# Reading an antibody interface on a RelE/ParE family toxin

The surface this antibody Fv covers combines two helices, bearing both charged and nonpolar side chains, with a neighboring strand. It belongs to a bacterial RelE/ParE family toxin from a type II toxin-antitoxin system. All structures and outcomes here are computed predictions, untested by experiment.

Target sequence: MRLQVLFEPEARDELRAARDWYEDAQPGLGEDLIVEVETTIERIVRWPELAPRLLVPERSRPVRRAPLRRFPFGLVYVVIEDTLWVLAVAHSRRRPYYWRDCLSP

Starting design: VH: EVQLQQSGPELVKPGASVKMSCKASGYSLSLLLIHWVKQKPGQGLEWIGFILLSIGVSKYNEKFKGKATLTSDKSSSTAYMELSSLTSKDSAVYYCARSTLLEQYLDYWGQGTTLTVSS VL: DVLMTQTPLSLPVSLGDQASISCRSSQSLESSSGSIYLEWYLQKPGQSPKLLIYKASERFSGVPDRFSGSGSGTDFTLKISRVEAEDLGVYYCFQTLHSPLTFGGGTKLEIK

A model of the two together, with the target as the first chain:
């Protein structure tokens, strides 16, 4: 069964900001980030339950974080039916759970 | 130079299926999306869905789930759309267009594939 | 679905006139971070659509500066300061914030 994919608007904004920041720091580095995000999405699609679950209240949907290898970011996601929802592209030093407003009991 | 080359026109009978293609060339991008857009003669544009070319995951307009099936072949940089159970309402020009996942504006468009469903 | 309403449906102009096209969405096209997900496309007769404006106001590469976009929230405008023959065709707005992605109904810019 093929998963559909949806990036929340905030996750798209976060990724664009990170790409632009790294690209400004060094030409090509923003593209390296995007390549790693693509690789990470491929792993999630192949093994959607492999990444560690985040500790969220029992009423919240199962949420997972797939870390990037070379960059201090993770893809925060949930799978609902046939859709992979990327809720955030979270920097490791951001306040935890700032994306919780996207969750629904 | 970025190019999207679509397959040629199709003339088919009602009830058949058709599979059209969109080959991307010129520049390799990560998180490349191929969108499909329908335009009936003399009418506006309607978004069908997109597919992430490298991975084959997609997102559909719910109106087209069951009608359209999007697939991709990473090795040939080609996206495909299959339309099933064709009726005259499916007669249209179908465009592919590209974006990235981040910047979902459609910066390059294919030339369009004309589908005519004739009884 | 986000409804995108364009006005007018047809806009007759003389060459050299200013033209103004409106697009209204049924929901805000601003993300919580303030990014605006509204684009304008031009489809000339017999051609594929071409991108003119993204993020409501940013001209795409190679687009003349007589094209300008403005607006926020749910109300957006495309202006052409001096219409040239090459500007004729059908203009579409498009939103990419809400799924499904939706086009406006189009505005035909034509000579009168």
């Amino acid at each position: 069964m093929r998963l559909q994919v949806l990036f929340e608007p905030e996750a798209r904004d976060e990724l664009r900001a990170a790409r632009d920041w790294y690209e400004d720091a060094q030409p090509g580095l923003g593209e390296d980030l995007i390549v790693e995000v693509e690789t990470t999405i491929e792993r999630i699609v192949r093994w959607p339950e492999l990444a560690p679950r985040l500790l969220v209240p029992e009423r919240s949907r199962p949420v997972r974080r797939a870390p990037l290898r070379r960059f201090p970011f993770g893809l925060v996601y949930v799978v609902i039916e046939d859709t992979l929802w990327v809720l955030a592209v979270a920097h490791s030093r951001r306040r935890p759970y700032y994306w919780r407003d996207c969750l629904s009991p | 130079e970025v190019q999207l080359q679509q397959s040629g026109p199709e003339l088919v009978k009602p009830g058949a299926s058709v599979k059209m293609s969109c080959k991307a060339s010129g520049y390799s991008l990560s998180l490349l999306l191929i969108h499909w857009v329908k335009q009936k003669p003399g009418q506006g544009l309607e978004w069908i869905g997109f597919i992430l070319l490298s991975i084959g995951v997609s997102k559909y307009n719910e109106k087209f789930k069951g009608k359209a099936t999007l697939t991709s072949d990473k090795s040939s940089s080609t996206a495909y759309m299959e339309l099933s159970s064709l009726t005259s309402k499916d007669s249209a020009v179908y465009y592919c267009a590209r974006s990235t996942l981040l910047e979902q504006y459609l910066d390059y468009w294919g030339q369009g594939t004309t589908l005519t469903v004739s009884s | 679905d986000v409804l995108m309403t364009q006005t007018p449906l047809s806009l007759p102009v003389s060459l050299g006139d200013q033209a103004s096209i409106s697009c209204r969405s049924s929901q805000s096209l601003e993300s919580s971070s303030g990014s605006i997900y509204l684009e304008w496309y031009l489809q000339k007769p017999g051609q594929s659509p071409k991108l003119l404006i993204y993020k409501a106001s940013e001209r795409f590469s190679g687009v003349p500066d007589r094209f300008s976009g403005s607006g926020s929230g749910t109300d957006f405008t495309l202006k052409i300061s001096r219409v040239e023959a090459e500007d004729l065709g059908v203009y579409y707005c498009f939103q990419t914030l809400h799924s499904p992605l939706t086009f406006g109904g189009g505005t035909k810019l034509e000579i009168k």

Binder residues carry HC for the heavy chain or LC for the light chain, and unprefixed residues belong to the target. Numbering is sequential along each chain. Each variant is built on and compared with the baseline, the best design so far.

## 1. HC position 58

HC S58, in CDR-H2, forms a backbone-to-backbone hydrogen bond with V5 on the target's strand. What does S to A at position 58 do?

It gives a predicted loss, so serine stays. Alanine only grazes L3, Q4 and V5, and the hydrogen bond disappears. A polar side chain may help position this backbone.

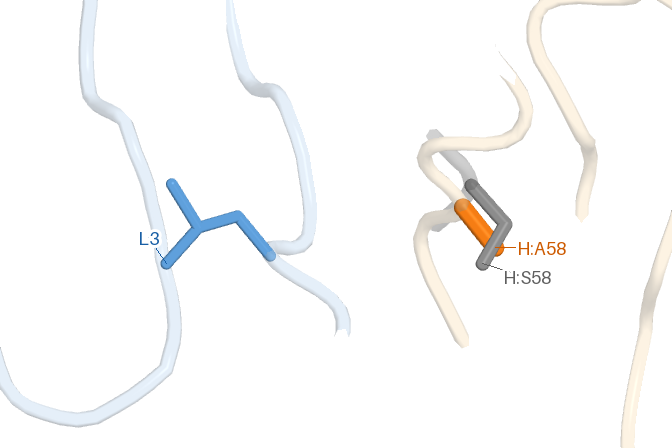
HC S to A at position 58 near L3, with the old side chain gray, the new one orange and the target blue. The close-ups each come from a single predicted structure, whose polar contacts are dashed; a bond that most other predictions lack is treated as absent in the text.

## 2. LC position 31

In CDR-L1, LC S31 hydrogen-bonds to D13. How does S to P at position 31 fare?

The substitution is computed to be strongly unfavorable and is dropped. Proline loses that bond and only brushes E10. HC Y60 gains a hydrogen bond to R2, but packing on I34 and E10 is lost elsewhere. The missing hydroxyl probably matters.

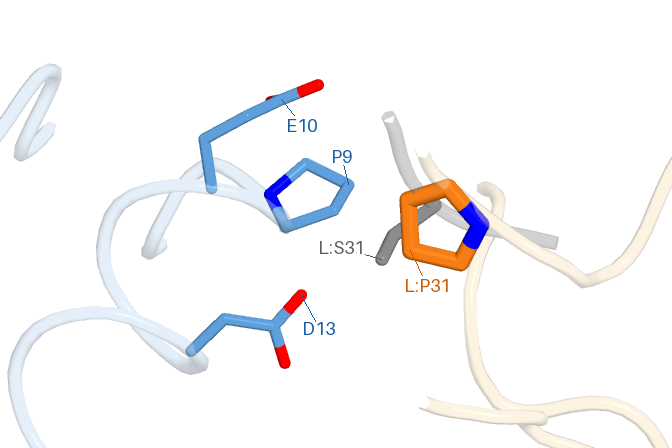
LC S to P at position 31, with target P9, E10 and D13.

## 3. LC position 33

Nearby, LC S33 rests against D13 and hydrogen-bonds to it. What follows from S to K at position 33?

The prediction hardly moves, and the baseline stands. Lysine makes only glancing contact with E10, D13 and E14. The other hydrogen bonds to D13 may make this one dispensable.

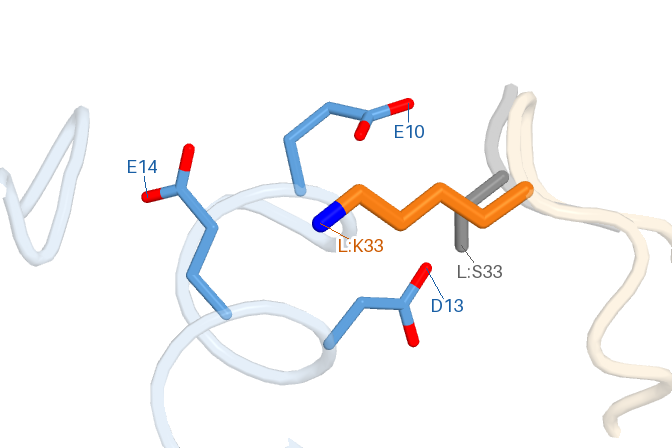
LC S to K at position 33, with target E10, D13 and E14.

## 4. LC position 31

What happens with S to Y at position 31, where the LC serine bonds to D13?

A large predicted loss leaves the baseline in place. The variant has no reliable modelled position on the target. Tyrosine keeps a hydroxyl, but likely carries it too far out on too bulky a ring.

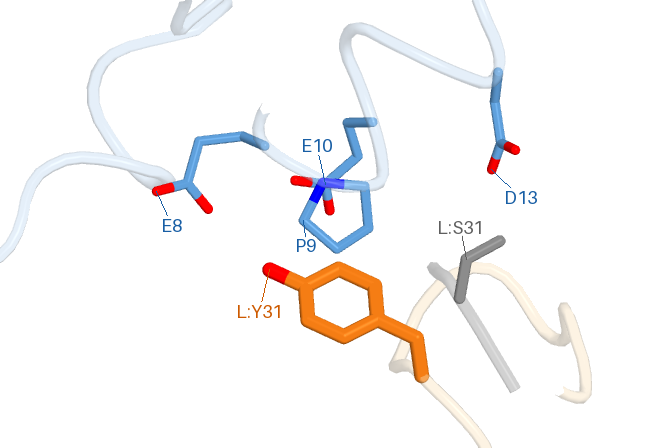
LC S to Y at position 31, with target E8, P9, E10 and D13.

## 5. LC position 31

How does S to E at position 31 affect the same LC partner of D13?

It is computed to be highly unfavorable and is discarded. No dependable binding arrangement emerges. Glutamate's length, and its negative charge near E10 and D13, are plausible causes.

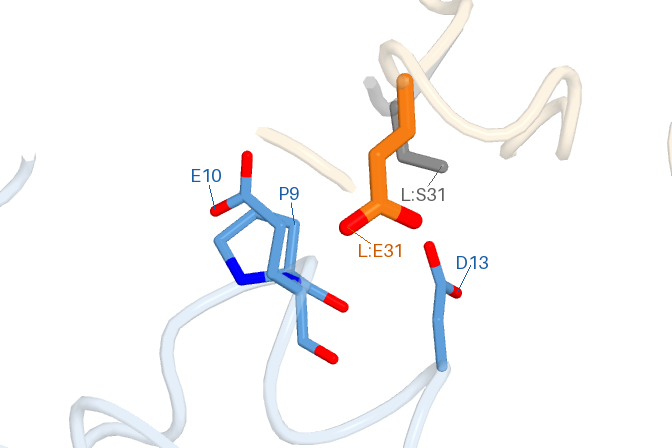
LC S to E at position 31, overlaid on the baseline pose beside target P9, E10 and D13.

## 6. LC position 97

LC L97, in CDR-L3, lies against P9. What comes of L to F at position 97?

The result is a predicted gain, and this variant becomes the baseline. Phenylalanine keeps the P9 contact and LC Y37 joins it, while LC S32 and LC S33 lose packing on E10 and D13, respectively. A flat aromatic face probably suits the proline ring.

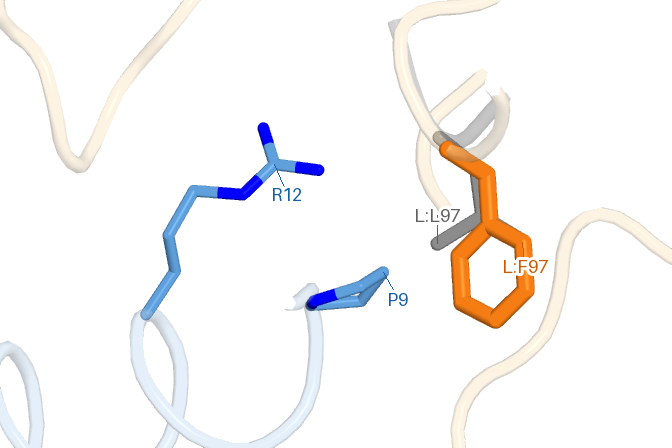
LC L to F at position 97, with target P9 and R12.

## 7. HC position 55

HC I55, in CDR-H2, nestles against E38, I41 and E42 on a target helix. Where does I to K at position 55 lead?

It leads to a large predicted loss, so isoleucine remains. The binder can no longer be placed with confidence. Despite the nearby glutamates, this spot seems to need branched, nonpolar bulk against I41.

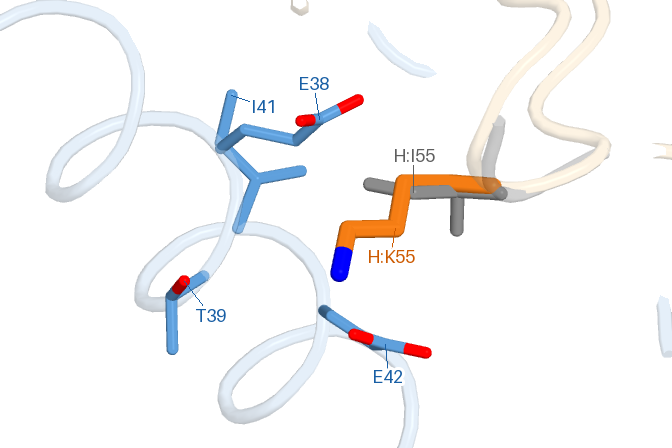
HC I to K at position 55, overlaid on the baseline pose beside target E38, T39, I41 and E42.

## 8. HC position 31

In CDR-H1, HC L31 touches I34 and E38. What is the effect of L to D at position 31?

It is computed to be favorable and enters the baseline. Aspartate still touches I34 but sits near the like-charged E38. HC L52 gains packing on E38 and HC L102 on R19, while contacts with V35 and V45 lapse. Repacking may outweigh the repulsion, though the contacts do not clearly explain the gain.

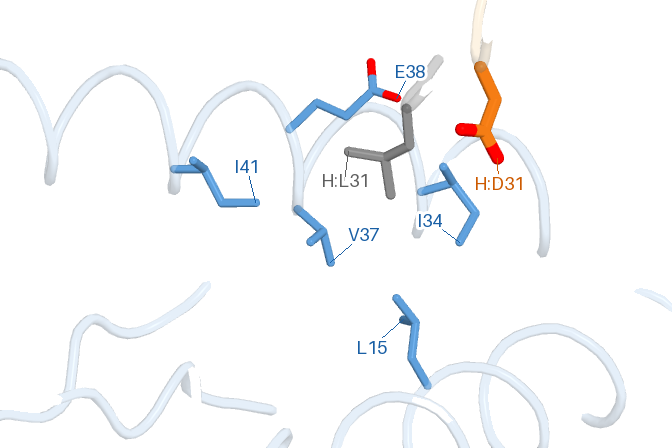
HC L to D at position 31, with target L15, I34, V37, E38 and I41.

## 9. LC position 32

LC S32, in CDR-L1, hydrogen-bonds to E10 through its backbone. What does S to K at position 32 bring?

The computed outcome is about level, and serine is retained. Lysine keeps the bond and adds packing against E10. Because the bond uses the backbone, the side chain may matter little.

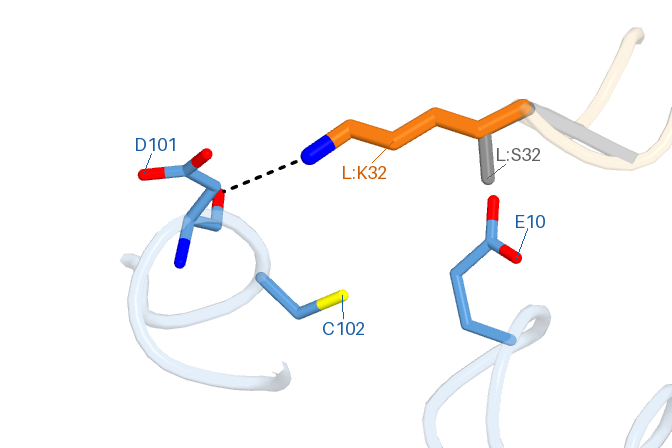
LC S to K at position 32, with target E10, D101 and C102.

## 10. HC position 57

HC V57, in CDR-H2, sits against V5. How does the design respond to V to E at position 57?

The predicted loss is large, and valine stays. The modelled placement becomes uncertain, plausibly because a charged group is costly to bury against nonpolar V5.

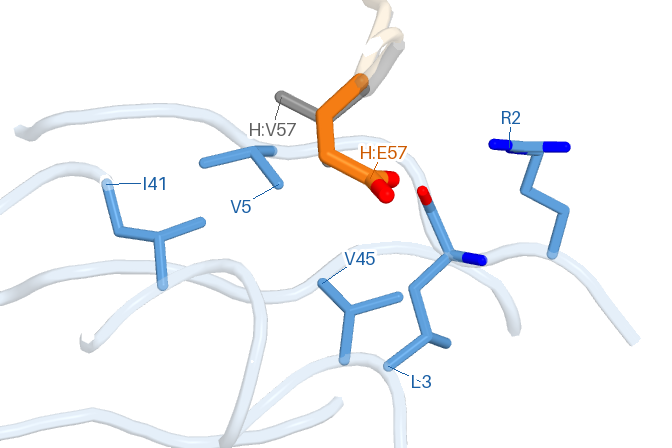
HC V to E at position 57, with target R2, L3, V5, I41 and V45.

## 11. LC position 97

LC F97 leans on P9. What changes with F to Y at position 97?

There is no clear predicted gain or loss, so phenylalanine carries forward. Tyrosine holds P9 and adds a hydrogen bond to E10. The shared ring appears to be what counts.

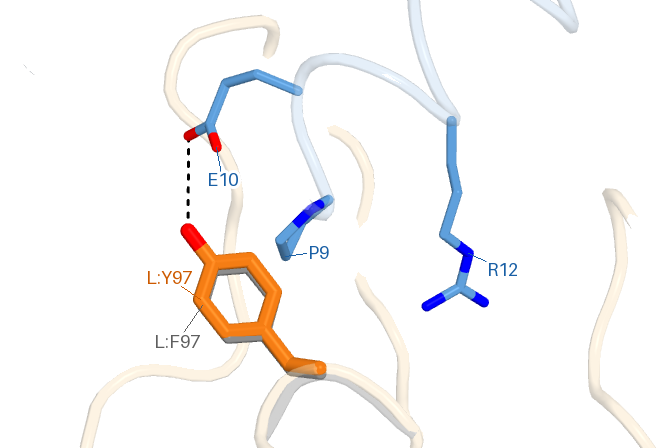
LC F to Y at position 97, with target P9, R12 and E10.

## 12. HC position 31

HC D31 contacts I34 and lies close to E38. How does D to E at position 31 compare?

The two are computed to be about equal, and aspartate remains. Glutamate touches I34 and forms a backbone hydrogen bond to E38, while HC E103 loses its salt bridge with R19. These changes may offset each other.

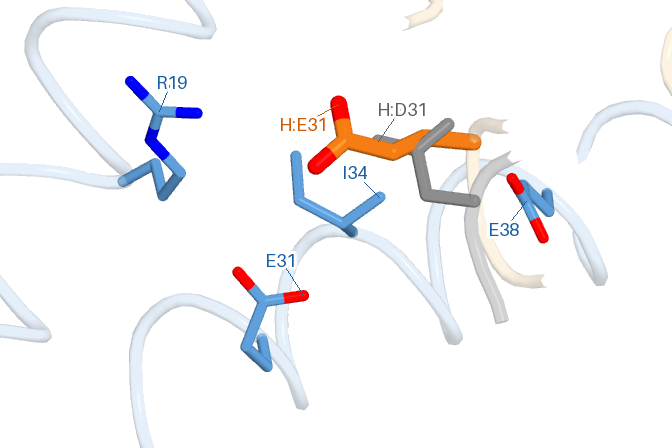
HC D to E at position 31, with the target's R19, E31, I34 and E38.

## 13. LC position 99

LC S99, in CDR-L3, meets L6 on the strand. What results from S to D at position 99?

The substitution is predicted to be neutral and is not kept. Aspartate also meets L6, suggesting that either short polar side chain can supply this contact.

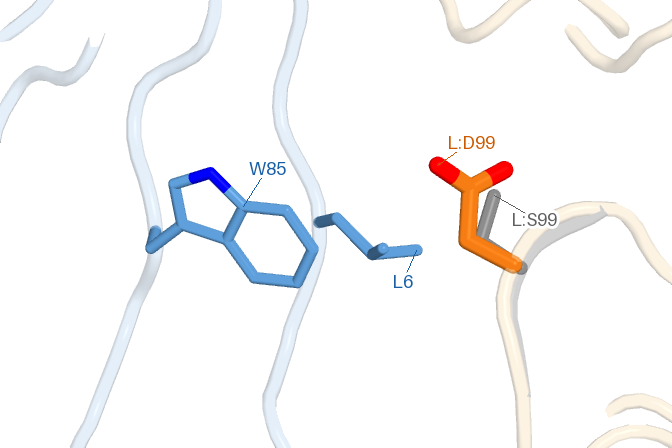
LC S to D at position 99, with target L6 and W85.

## 14. LC position 31

LC S31 still hydrogen-bonds to D13. What does S to K at position 31 produce?

It produces a large predicted loss, and the baseline holds. No trustworthy arrangement of the complex is found, although lysine's charge complements D13. With proline, tyrosine and glutamate also unfavorable, the likely requirement is a small hydrogen-bonding side chain.

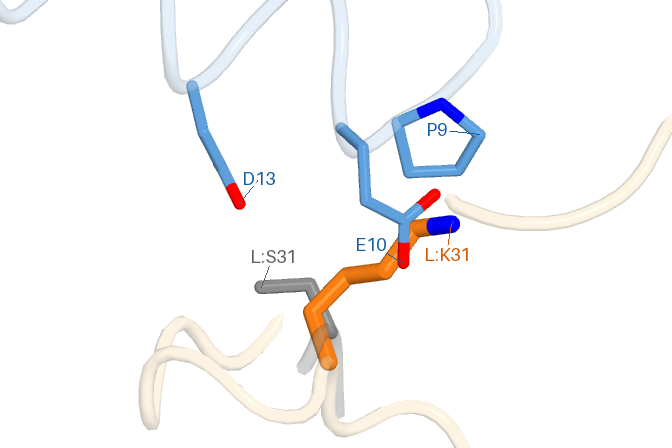
LC S to K at position 31, overlaid on the baseline pose beside target P9, E10 and D13.

## 15. HC position 58

HC S58 pairs its backbone with that of V5. How does S to N at position 58 turn out?

The prediction is essentially unchanged, so serine stays. Asparagine preserves the bond that alanine loses, which fits a possible preference for polar residues here.

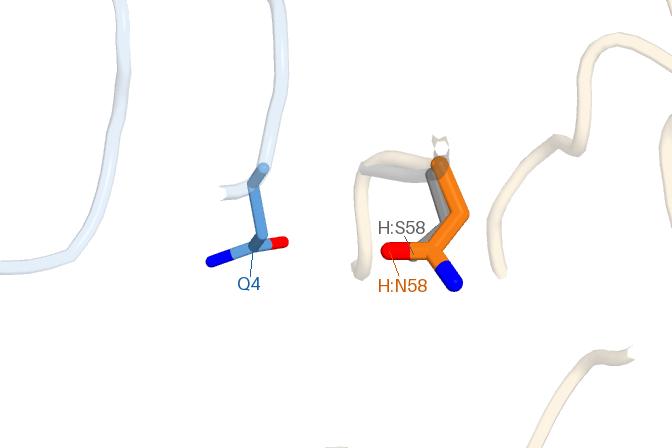
HC S to N at position 58, with target Q4.

## 16. HC position 102

HC L102, in CDR-H3, contacts L15, R16 and R19, and its backbone hydrogen-bonds to R16. What happens with L to Y at position 102?

A predicted gain makes this variant the baseline. Tyrosine keeps those contacts, reaches I34 and hydrogen-bonds to R19. Elsewhere, HC L101 gains packing on L15 and LC S35 bonds to R16, while HC Y60 loses packing on Q4 and HC E103 its salt bridge with R19. The ring probably spans the two helices better, with a hydroxyl suited to their polar rim.

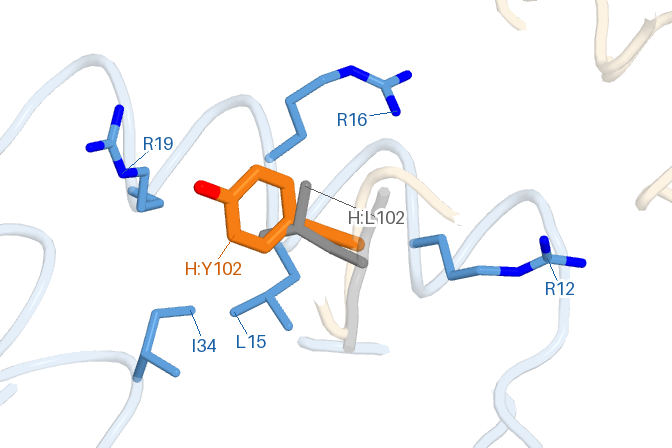
HC L to Y at position 102, with target R12, L15, R16, R19 and I34.

## What this target wants from a binder

The best design combines LC F97, HC D31 and HC Y102. It shows a large predicted gain over the start and a confidently modelled interface.

Final design: VH: EVQLQQSGPELVKPGASVKMSCKASGYSLSDLLIHWVKQKPGQGLEWIGFILLSIGVSKYNEKFKGKATLTSDKSSSTAYMELSSLTSKDSAVYYCARSTLYEQYLDYWGQGTTLTVSS VL: DVLMTQTPLSLPVSLGDQASISCRSSQSLESSSGSIYLEWYLQKPGQSPKLLIYKASERFSGVPDRFSGSGSGTDFTLKISRVEAEDLGVYYCFQTFHSPLTFGGGTKLEIK

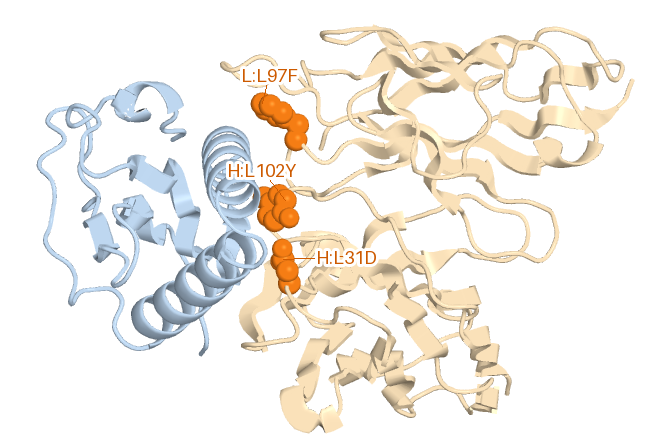
The final complex, with the target pale blue, the binder pale orange and side chains that differ from the start as orange spheres.

Along the helix bearing P9 through R19, the predictions favor an aromatic ring at LC 97, serine at LC 31 and tyrosine at HC 102. HC Q104 and HC E103 engage R12 and R16, though neither is varied here.

Across the other helix and the strand, they favor nonpolar side chains at HC 55 and HC 57, and a residue at HC 58 that preserves backbone pairing with V5. Either acidic residue serves at HC 31, while LC 32, LC 33 and LC 99 tolerate the charges tried.

The predictions argue against proline, bulk or charge at LC 31, lysine at HC 55, glutamate at HC 57 and alanine at HC 58. On this surface, fit appears to count for more than simply placing a positive charge beside an acidic patch.